Target, large ribosomal subunit protein bL21: MYAIVEIAGQQFKVEKDQNLFVHRLNAHNEGESLSFDKVLLVDNGGNVKVGTPTVEGAKVTATVLEHLKGDKVIVFKKKRRKGYQKQNGHRQQFTKIKIDGITA
Starting nanobody: QVQLQESGGGLVQAGGSLRLSCAVSGIDARIELEYWYRQAPGKQRELVAIILGSGRIIYADSAKGRFTISRDNTKNTVYLQMDNLKPEDTAVYYCNALIKVIVYWGQGTQVTVSS

Predicted structure:
């Protein structure tokens, strides 16, 4: 079972127990439980519900794990540290969340 | 650098047809699904059609019988054939592609249907 949900202006495929890095959720503290209701699609074993624009009654619940800067997420897997002006000397801010479940 | 480039929009008279194209580039992973949505001024965005990785297709009720989504895997291009267009189909149409866990979208292409 997965859903497509909008979080902080970006859309993600999410599943229960998944860790996900999203744009920084400044209004929320580490350990806080969140609910996202901008669910665009839910696919439950081939039974697909499509939003018009969102799937009514669908929610994605998550827990804020940590707020961090891109170094912790990007450094290990990224090979490029320079070359683009918008990336040099600039750290993107992220929030790591755990998907607790999808209610459809 | 994943990029989606939409094309094929324009002005058409009611009853006419348009074919939208969405070319996806800059990927080194499988596209898991693709969909079109549209948004008219002052309205909420509306899903039009989805093509799943399995090839299964789902249409919104407003599109059934008039629109056809298809994919050319050799070109990484998805199409939306729109027939029997009506003034209420006027909107910006956005192509979307799910790659890994992130949905990417294009800039949109304007479709205007005159009465």
């Amino acid at each position: 079972m997965y859903a497509i949900v909008e979080i902080a202006g970006q859309q993600f495929k999410v599943e229960k127990d998944q860790n996900l890095f999203v744009h920084r959720l400044n209004a929320h503290n580490e350990g806080e439980s969140l609910s996202f209701d901008k669910v665009l699609l839910v696919d439950n074993g081939g039974n697909v519900k499509v939003g018009t624009p969102t799937v009514e009654g669908a929610k994605v619940t998550a827990t804020v794990l940590e707020h961090l800067k891109g170094d912790k997420v990007i450094v290990f897997k990224k090979k490029r540290r320079k070359g683009y002006q918008k990336q040099n000397g600039h750290r993107q801010q992220f929030t790591k969340i755990k998907i607790d479940g999808i209610t459809a | 650098q994943v990029q989606l480039q939409e094309s094929g929009g324009g002005l058409v008279q009611a009853g006419g047809s348009l074919r939208l194209s969405c070319a996806v580039s800059g990927i080194d992973a499988r596209i898991e699904l693709e969909y079109w949505y549209r948004q008219a001024p002052g309205k909420q965005r509306e899903l039009v059609a989805i093509i799943l990785g399995s090839g299964r297709i789902i249409y919104a009720d407003s599109a059934k019988g008039r629109f056809t989504i298809s994919r050319d895997n050799t070109k990484n291009t998805v199409y939306l054939q729109m027939d029997n267009l009506k003034p209420e189909d006027t909107a910006v149409y956005y192509c979307n592609a799910l790659i890994k866990v992130i949905v990417y979208w294009g800039q949109g292409t304007q479709v205007t249907v005159s009465s």

Nothing here was measured in a laboratory: structures and binding effects alike are computational predictions. Residues are numbered sequentially along each chain.

## Trial 1: Leu33Val

After the Leu33Val change in CDR1 of the starting nanobody, does binding to the target go down?

Prediction: Yes, it goes down plainly, and the starting design remains the parent. Leu33 packs against the target's Tyr2 and Ile4. The model does not place Val33 reliably, so its own contacts are unknown. A likely reason is size: valine is also greasy, but it is smaller and offers less surface to these two residues.

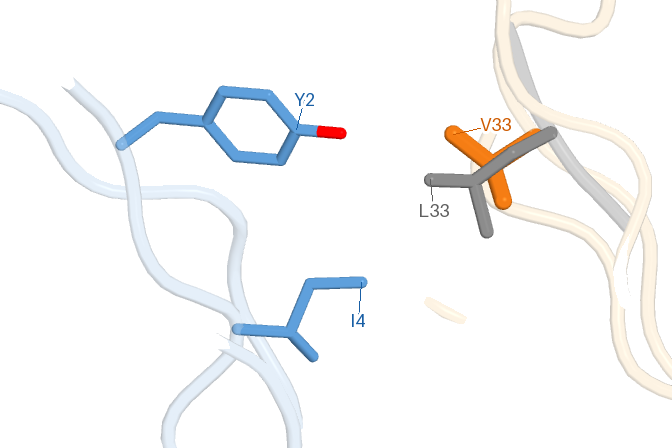
Close-up of Leu33Val, with the old side chain in gray, the new one in orange and the target's Tyr2 and Ile4 in blue. Here and below, any dashes link polar atoms that lie close in one sampled model; the discussion ignores those that don't recur across predictions.

## Trial 2: Tyr35Trp/Val101Asp

For the Tyr35Trp/Val101Asp variant, changed in CDR1 and CDR3 of the same parent, indicate the direction of any change in binding to the target.

Prediction: Downward; binding plainly deteriorates, and neither change is kept. In the parent, Tyr35 hydrogen-bonds to the target's Gln11, while Val101 pairs backbone to backbone with the target's Lys13 and packs on its Leu20. Neither new residue has a dependable modelled position. Aspartate's charge probably suits greasy Leu20 poorly, but the trial cannot say which change does the harm.

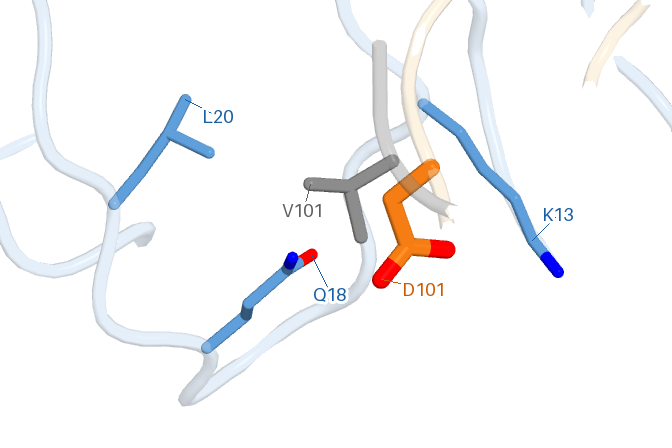
Close-up of Val101Asp, with the target's Lys13, Gln18 and Leu20.

## Trial 3: Leu33Val/Val103Ala

Explain what Leu33Val/Val103Ala, again made on the starting design, does to the binding of the nanobody.

Prediction: It impairs binding by a large margin, so the parent stands. Leu33 covers the target's Tyr2 and Ile4. Val103, in CDR3, packs on the target's Gln11 and also joins it through a backbone-backbone hydrogen bond. The new contacts cannot be read with confidence. Both replacements are smaller, so lost packing is a reasonable inference, though the two effects are not separated.

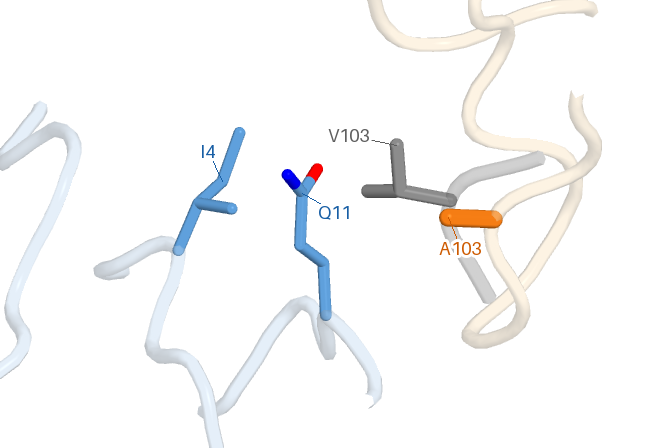
Close-up of Val103Ala, with the target's Ile4 and Gln11.

## Trial 4: Lys100Trp/Val103Thr

Statement: Lys100Trp/Val103Thr, two CDR3 changes to the starting design, would impair recognition of the target. True?

Prediction: True; recognition would be greatly impaired, and both changes are dropped. Lys100 has only marginal contact with the target's Lys13, whereas Val103 holds the target's Gln11 by packing and backbone pairing. The variant's pose is too uncertain to show what replaces this. Threonine is close to valine in size but more polar, which may suit the packing less well; the bulky tryptophan could equally be at fault.

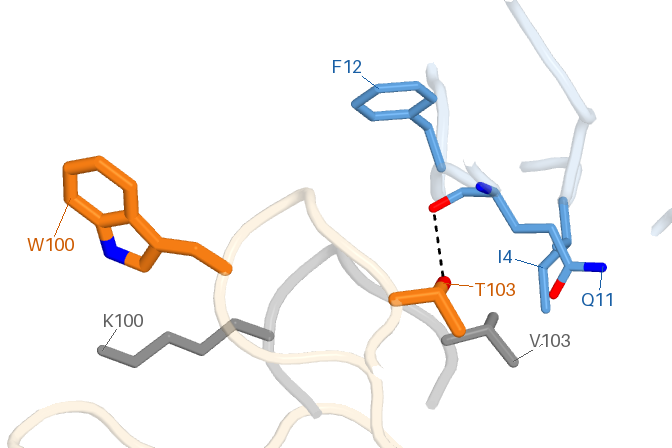
Close-up of Val103Thr and Lys100Trp, with the target's Ile4, Gln11 and Phe12.

## Trial 5: Leu52Trp

After the Leu52Trp change in CDR2 of the starting design, does binding to the target go down?

Prediction: No, it goes up instead, and by a large margin; Leu52Trp is carried forward in the new parent. Leu52 merely brushes the target's Tyr2 and Val48. Trp52 hydrogen-bonds to Tyr2 and packs on the target's Leu41 and Val48. Elsewhere, Leu33 gives up its packing on Tyr2, and Ile58 its packing on the target's Val50. The likely gain is tryptophan's large aromatic surface, which can cover greasy residues while its ring N–H allows a hydrogen bond.

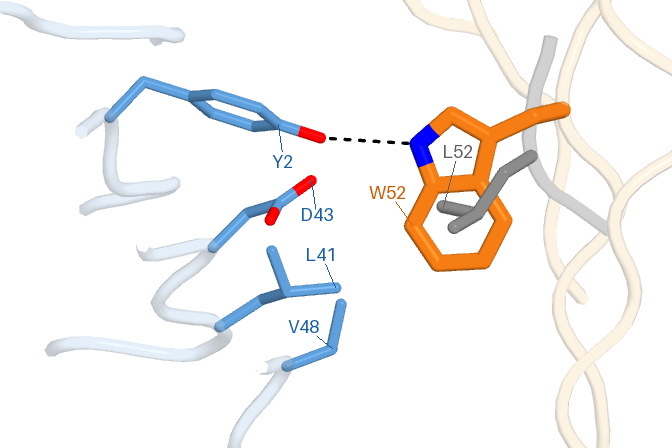
Close-up of Leu52Trp, with the target's Tyr2, Leu41, Asp43 and Val48.

## Trial 6: Arg56Gly

For the Arg56Gly variant, changed in CDR2 of the parent carrying Trp52, indicate the direction of any change in binding to the target.

Prediction: Downward; binding deteriorates greatly, and Arg56 stays. The arginine side chain hydrogen-bonds to the backbone of the target's Gly46. Although the variant's pose is not trustworthy, glycine has no side chain with which to make that bond, which is the probable reason for the loss.

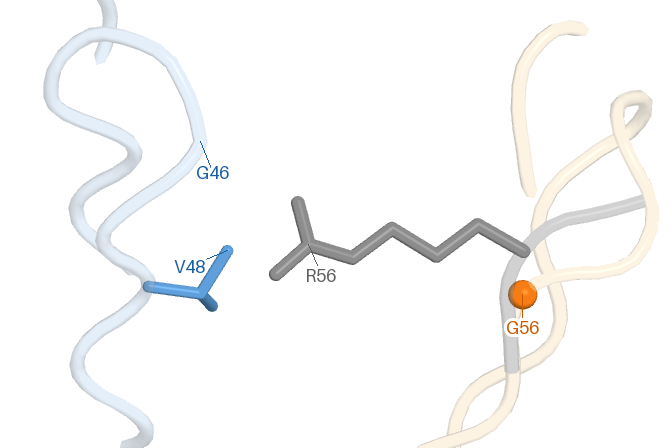
Close-up of Arg56Gly, with the target's Gly46 and Val48.

## Trial 7: Arg56Ser

Explain what Arg56Ser, made on the same Trp52 parent, does to the binding of the nanobody.

Prediction: It impairs binding, again by a large margin, and the parent is unchanged. What is at stake is the side-chain hydrogen bond from Arg56 to the backbone of the target's Gly46. No reliable placement exists for Ser56. Serine can hydrogen-bond, but it is short and uncharged, so it probably cannot stand in for arginine.

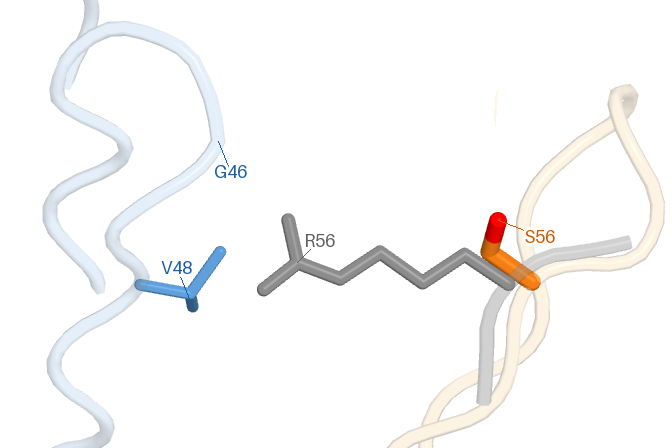
Close-up of Arg56Ser, with the target's Gly46 and Val48.

## Trial 8: Arg56Gln

Statement: Arg56Gln, on the Trp52 parent, would impair recognition of the target. True?

Prediction: True, recognition would be plainly impaired, and Arg56 is retained. The hydrogen bond to the backbone of the target's Gly46 disappears, and Gln56 does little more than graze the target's Val48. Ile50 gains packing on the target's Val50, but this does not make up the difference. Glutamine is fairly long and polar; its lack of positive charge may be what counts.

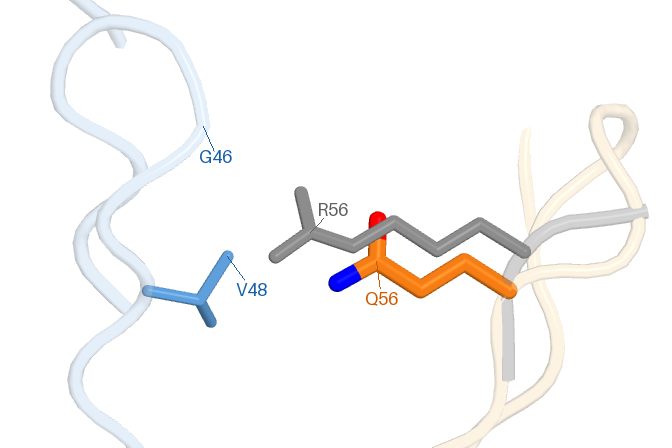
Close-up of Arg56Gln, with the target's Gly46 and Val48.

## Trial 9: Val103Pro

After the Val103Pro change in CDR3 of the Trp52 parent, does binding to the target go down?

Prediction: Yes, it goes down by a large margin, and Val103 remains. This valine packs on the target's Gln11 and pairs with it backbone to backbone. The contacts of Pro103 are not resolved with confidence. Proline lacks the backbone N–H of other residues and is more rigid, so it may well disturb the pairing.

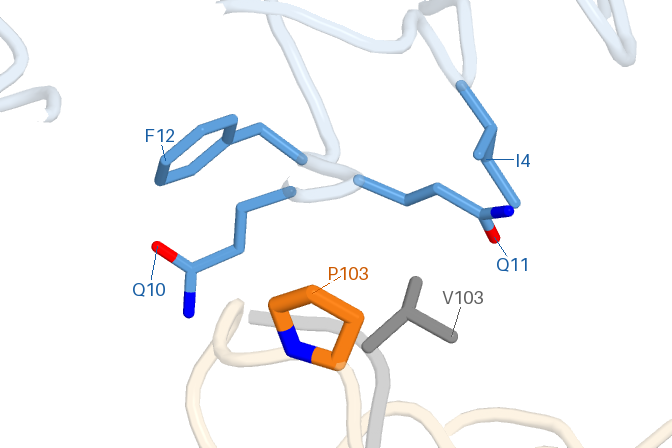
Close-up of Val103Pro, laid onto the earlier design's pose, with the target's Ile4, Gln10, Gln11 and Phe12.

## Trial 10: Tyr35Trp

For the Tyr35Trp variant, now changed alone in CDR1 of the Trp52 parent, indicate the direction of any change in binding to the target.

Prediction: Downward; binding plainly deteriorates, and Tyr35 is kept. Tyr35's hydrogen bond to the target's Gln11 gives way to packing of Trp35 on the target's Ile4. That greasy contact does not rescue the design. One possible reason is that tryptophan is too bulky for this spot.

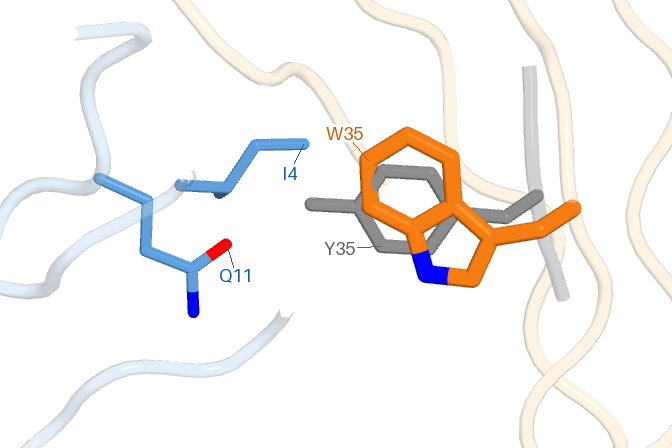
Close-up of Tyr35Trp, with the target's Ile4 and Gln11.

## Trial 11: Arg56Ser/Lys100Gly

Explain what Arg56Ser/Lys100Gly, in CDR2 and CDR3 of the Trp52 parent, does to the binding of the nanobody.

Prediction: It impairs binding by a large margin, so neither change is adopted. Ser56 finds no lasting contact with the target, and the hydrogen bond to the backbone of the target's Gly46 is gone. Gly100 touches the target's Lys13 as slightly as Lys100 does. The visible loss is thus at position 56, in keeping with serine's short side chain, but the pair alone does not apportion the blame.

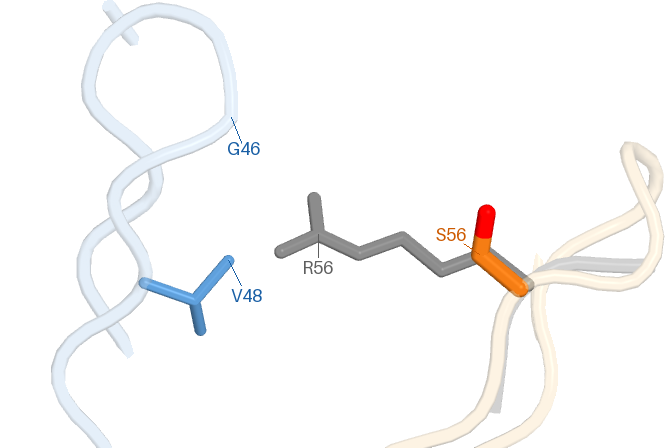
Close-up of Arg56Ser, with the target's Gly46 and Val48.

## Trial 12: Val103Tyr

Statement: Val103Tyr, in CDR3 of the Trp52 parent, would impair recognition of the target. True?

Prediction: True, recognition would be greatly impaired, and Val103 stays. The parent's valine combines packing on the target's Gln11 with a backbone-backbone hydrogen bond to it. The model leaves the tyrosine's contacts unsettled. Tyrosine is much larger than valine, and there may be no room for it so close to the target.

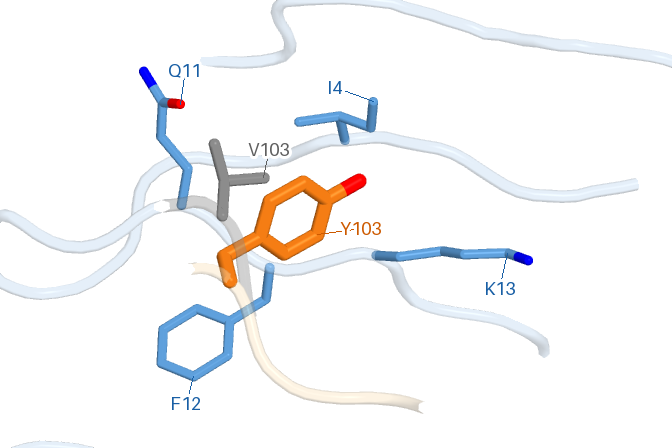
Close-up of Val103Tyr, with the target's Ile4, Gln11, Phe12 and Lys13.

## Trial 13: Arg56Lys/Ile102Leu

After the Arg56Lys/Ile102Leu change, in CDR2 and CDR3 of the Trp52 parent, does binding to the target go down?

Prediction: No, it goes up instead, plainly; both changes join Trp52 in the new parent. Lys56 keeps the side-chain hydrogen bond to the backbone of the target's Gly46. Ile102 packs on the target's Phe12, and Leu102 packs on both Phe12 and the target's Gln10. Lysine preserves the positive charge, and leucine the greasy character. The added packing may help, but the two contributions are not separated.

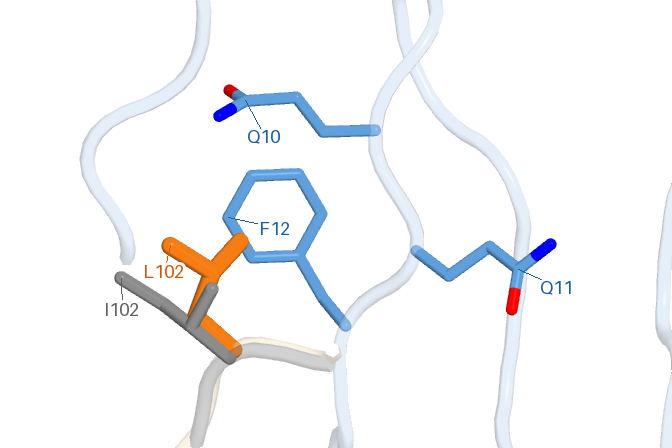
Close-up of Ile102Leu, with the target's Gln10, Gln11 and Phe12.

## Trial 14: Tyr35Thr

For the Tyr35Thr variant, changed in CDR1 of the parent carrying Trp52, Lys56 and Leu102, indicate the direction of any change in binding to the target.

Prediction: Upward; binding plainly improves, and Thr35 enters the parent. This happens although Thr35 has no steady contact with the target and Tyr35's hydrogen bond to the target's Gln11 is lost. Trp105 now hydrogen-bonds to Gln11, and Ile50 packs on the target's Val50, while Arg45 loses its salt bridge with the target's Glu6. Perhaps the smaller threonine lets its neighbors settle better, but the contacts only partly explain the gain.

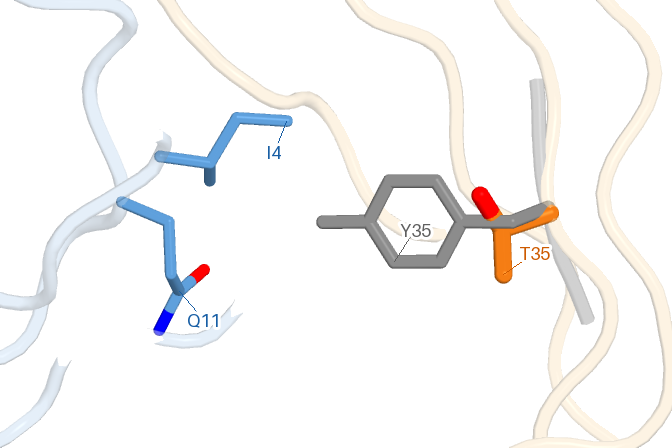
Close-up of Tyr35Thr, with the target's Ile4 and Gln11.

## Trial 15: Glu32Trp/Leu98Phe

Explain what Glu32Trp/Leu98Phe, in CDR1 and CDR3 of the parent that now includes Thr35, does to the binding of the nanobody.

Prediction: It impairs binding by a large margin, and the parent keeps Glu32 and Leu98. Both residues meet the target's Lys13: Glu32 through a salt bridge, Leu98 by packing. The replacements have no well-defined pose. Uncharged tryptophan cannot form a salt bridge, a likely part of the loss, though the share due to Phe98 is unknown.

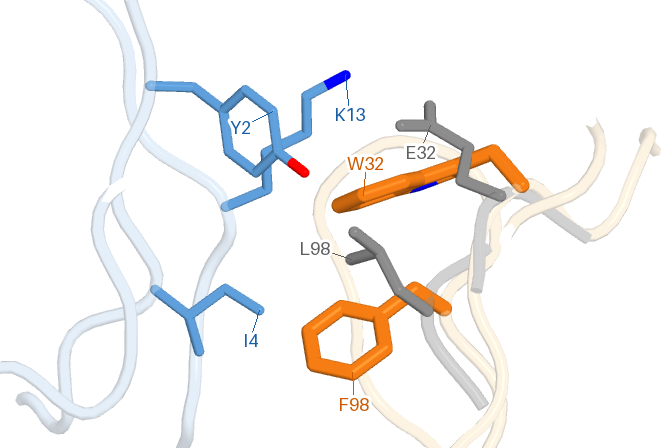
Close-up of Glu32Trp and Leu98Phe, with the target's Tyr2, Ile4 and Lys13.

## Trial 16: Lys100Arg

Statement: Lys100Arg, in CDR3 of the Thr35 parent, would impair recognition of the target. True?

Prediction: Not true; recognition stays about level, and the parent keeps Lys100. Lysine and arginine alike make only slight contact with the target's Lys13. The swap preserves the positive charge at a position that contributes little contact, so a small effect is unsurprising.

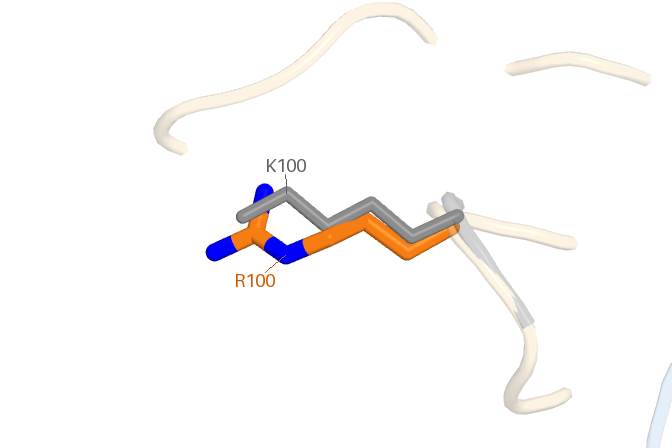
Close-up of Lys100Arg, with no target residue near enough to be drawn.

## Trial 17: Glu32Asp

After the Glu32Asp change in CDR1 of the Thr35 parent, does binding to the target go down?

Prediction: Yes, it goes down plainly, and Glu32 stays. Asp32 still forms the salt bridge with the target's Lys13, so the listed contacts do not explain the drop. Aspartate has the same charge on a shorter side chain, and may hold the lysine less favorably.

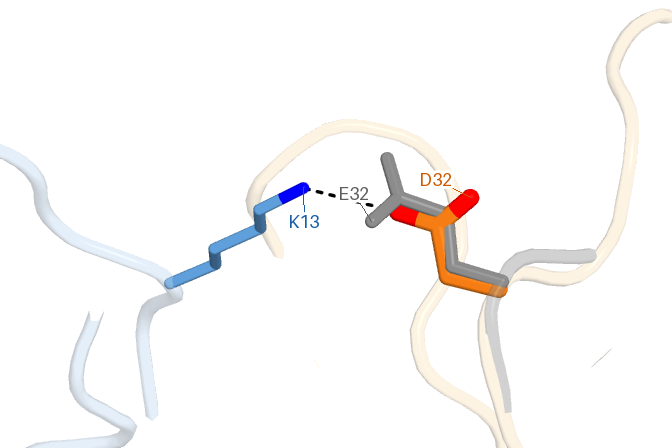
Close-up of Glu32Asp, with the target's Lys13.

## The design that stands

The overall best is the parent from trial 14, carrying Tyr35Thr/Leu52Trp/Arg56Lys/Ile102Leu. It is predicted to bind far better than the starting nanobody.

Final nanobody: QVQLQESGGGLVQAGGSLRLSCAVSGIDARIELETWYRQAPGKQRELVAIIWGSGKIIYADSAKGRFTISRDNTKNTVYLQMDNLKPEDTAVYYCNALIKVLVYWGQGTQVTVSS

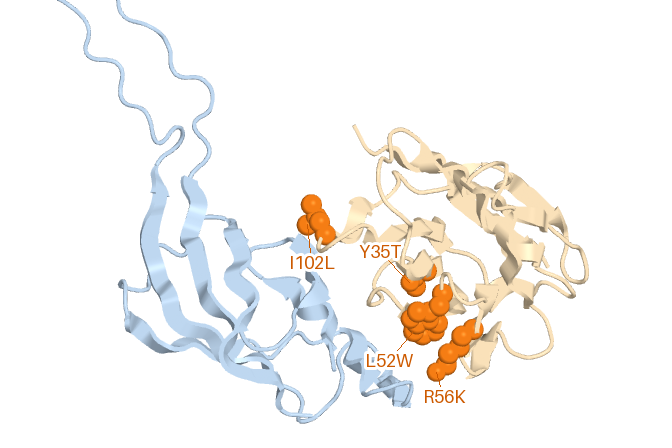
The whole final complex, with the target in pale blue, the nanobody in pale orange and the side chains that differ from the start as orange spheres.

## What this target wants from a binder

The predictions favor a broad aromatic residue at position 52, where tryptophan reaches the target's Tyr2, Leu41 and Val48. Position 56 calls for a long, positively charged side chain that bonds to the backbone of Gly46: arginine and lysine both do so, while glycine, serine and glutamine fare worse.

At position 103, keep valine beside Gln11. Proline and tyrosine each fail there alone; alanine and threonine also lose, but only in company with other changes. Position 32 favors glutamate facing Lys13, since even aspartate is worse. Position 33 favors leucine over valine against the greasy Ile4.

At position 35, small threonine is preferred to tyrosine, and tryptophan is best avoided. Leucine at 102 looks favorable beside Gln10 and Phe12, though it was tried only together with Lys56. Val101 and Leu98 are sensibly left alone, but their replacements were never tested singly. Position 100 tolerates arginine or lysine and offers little to gain.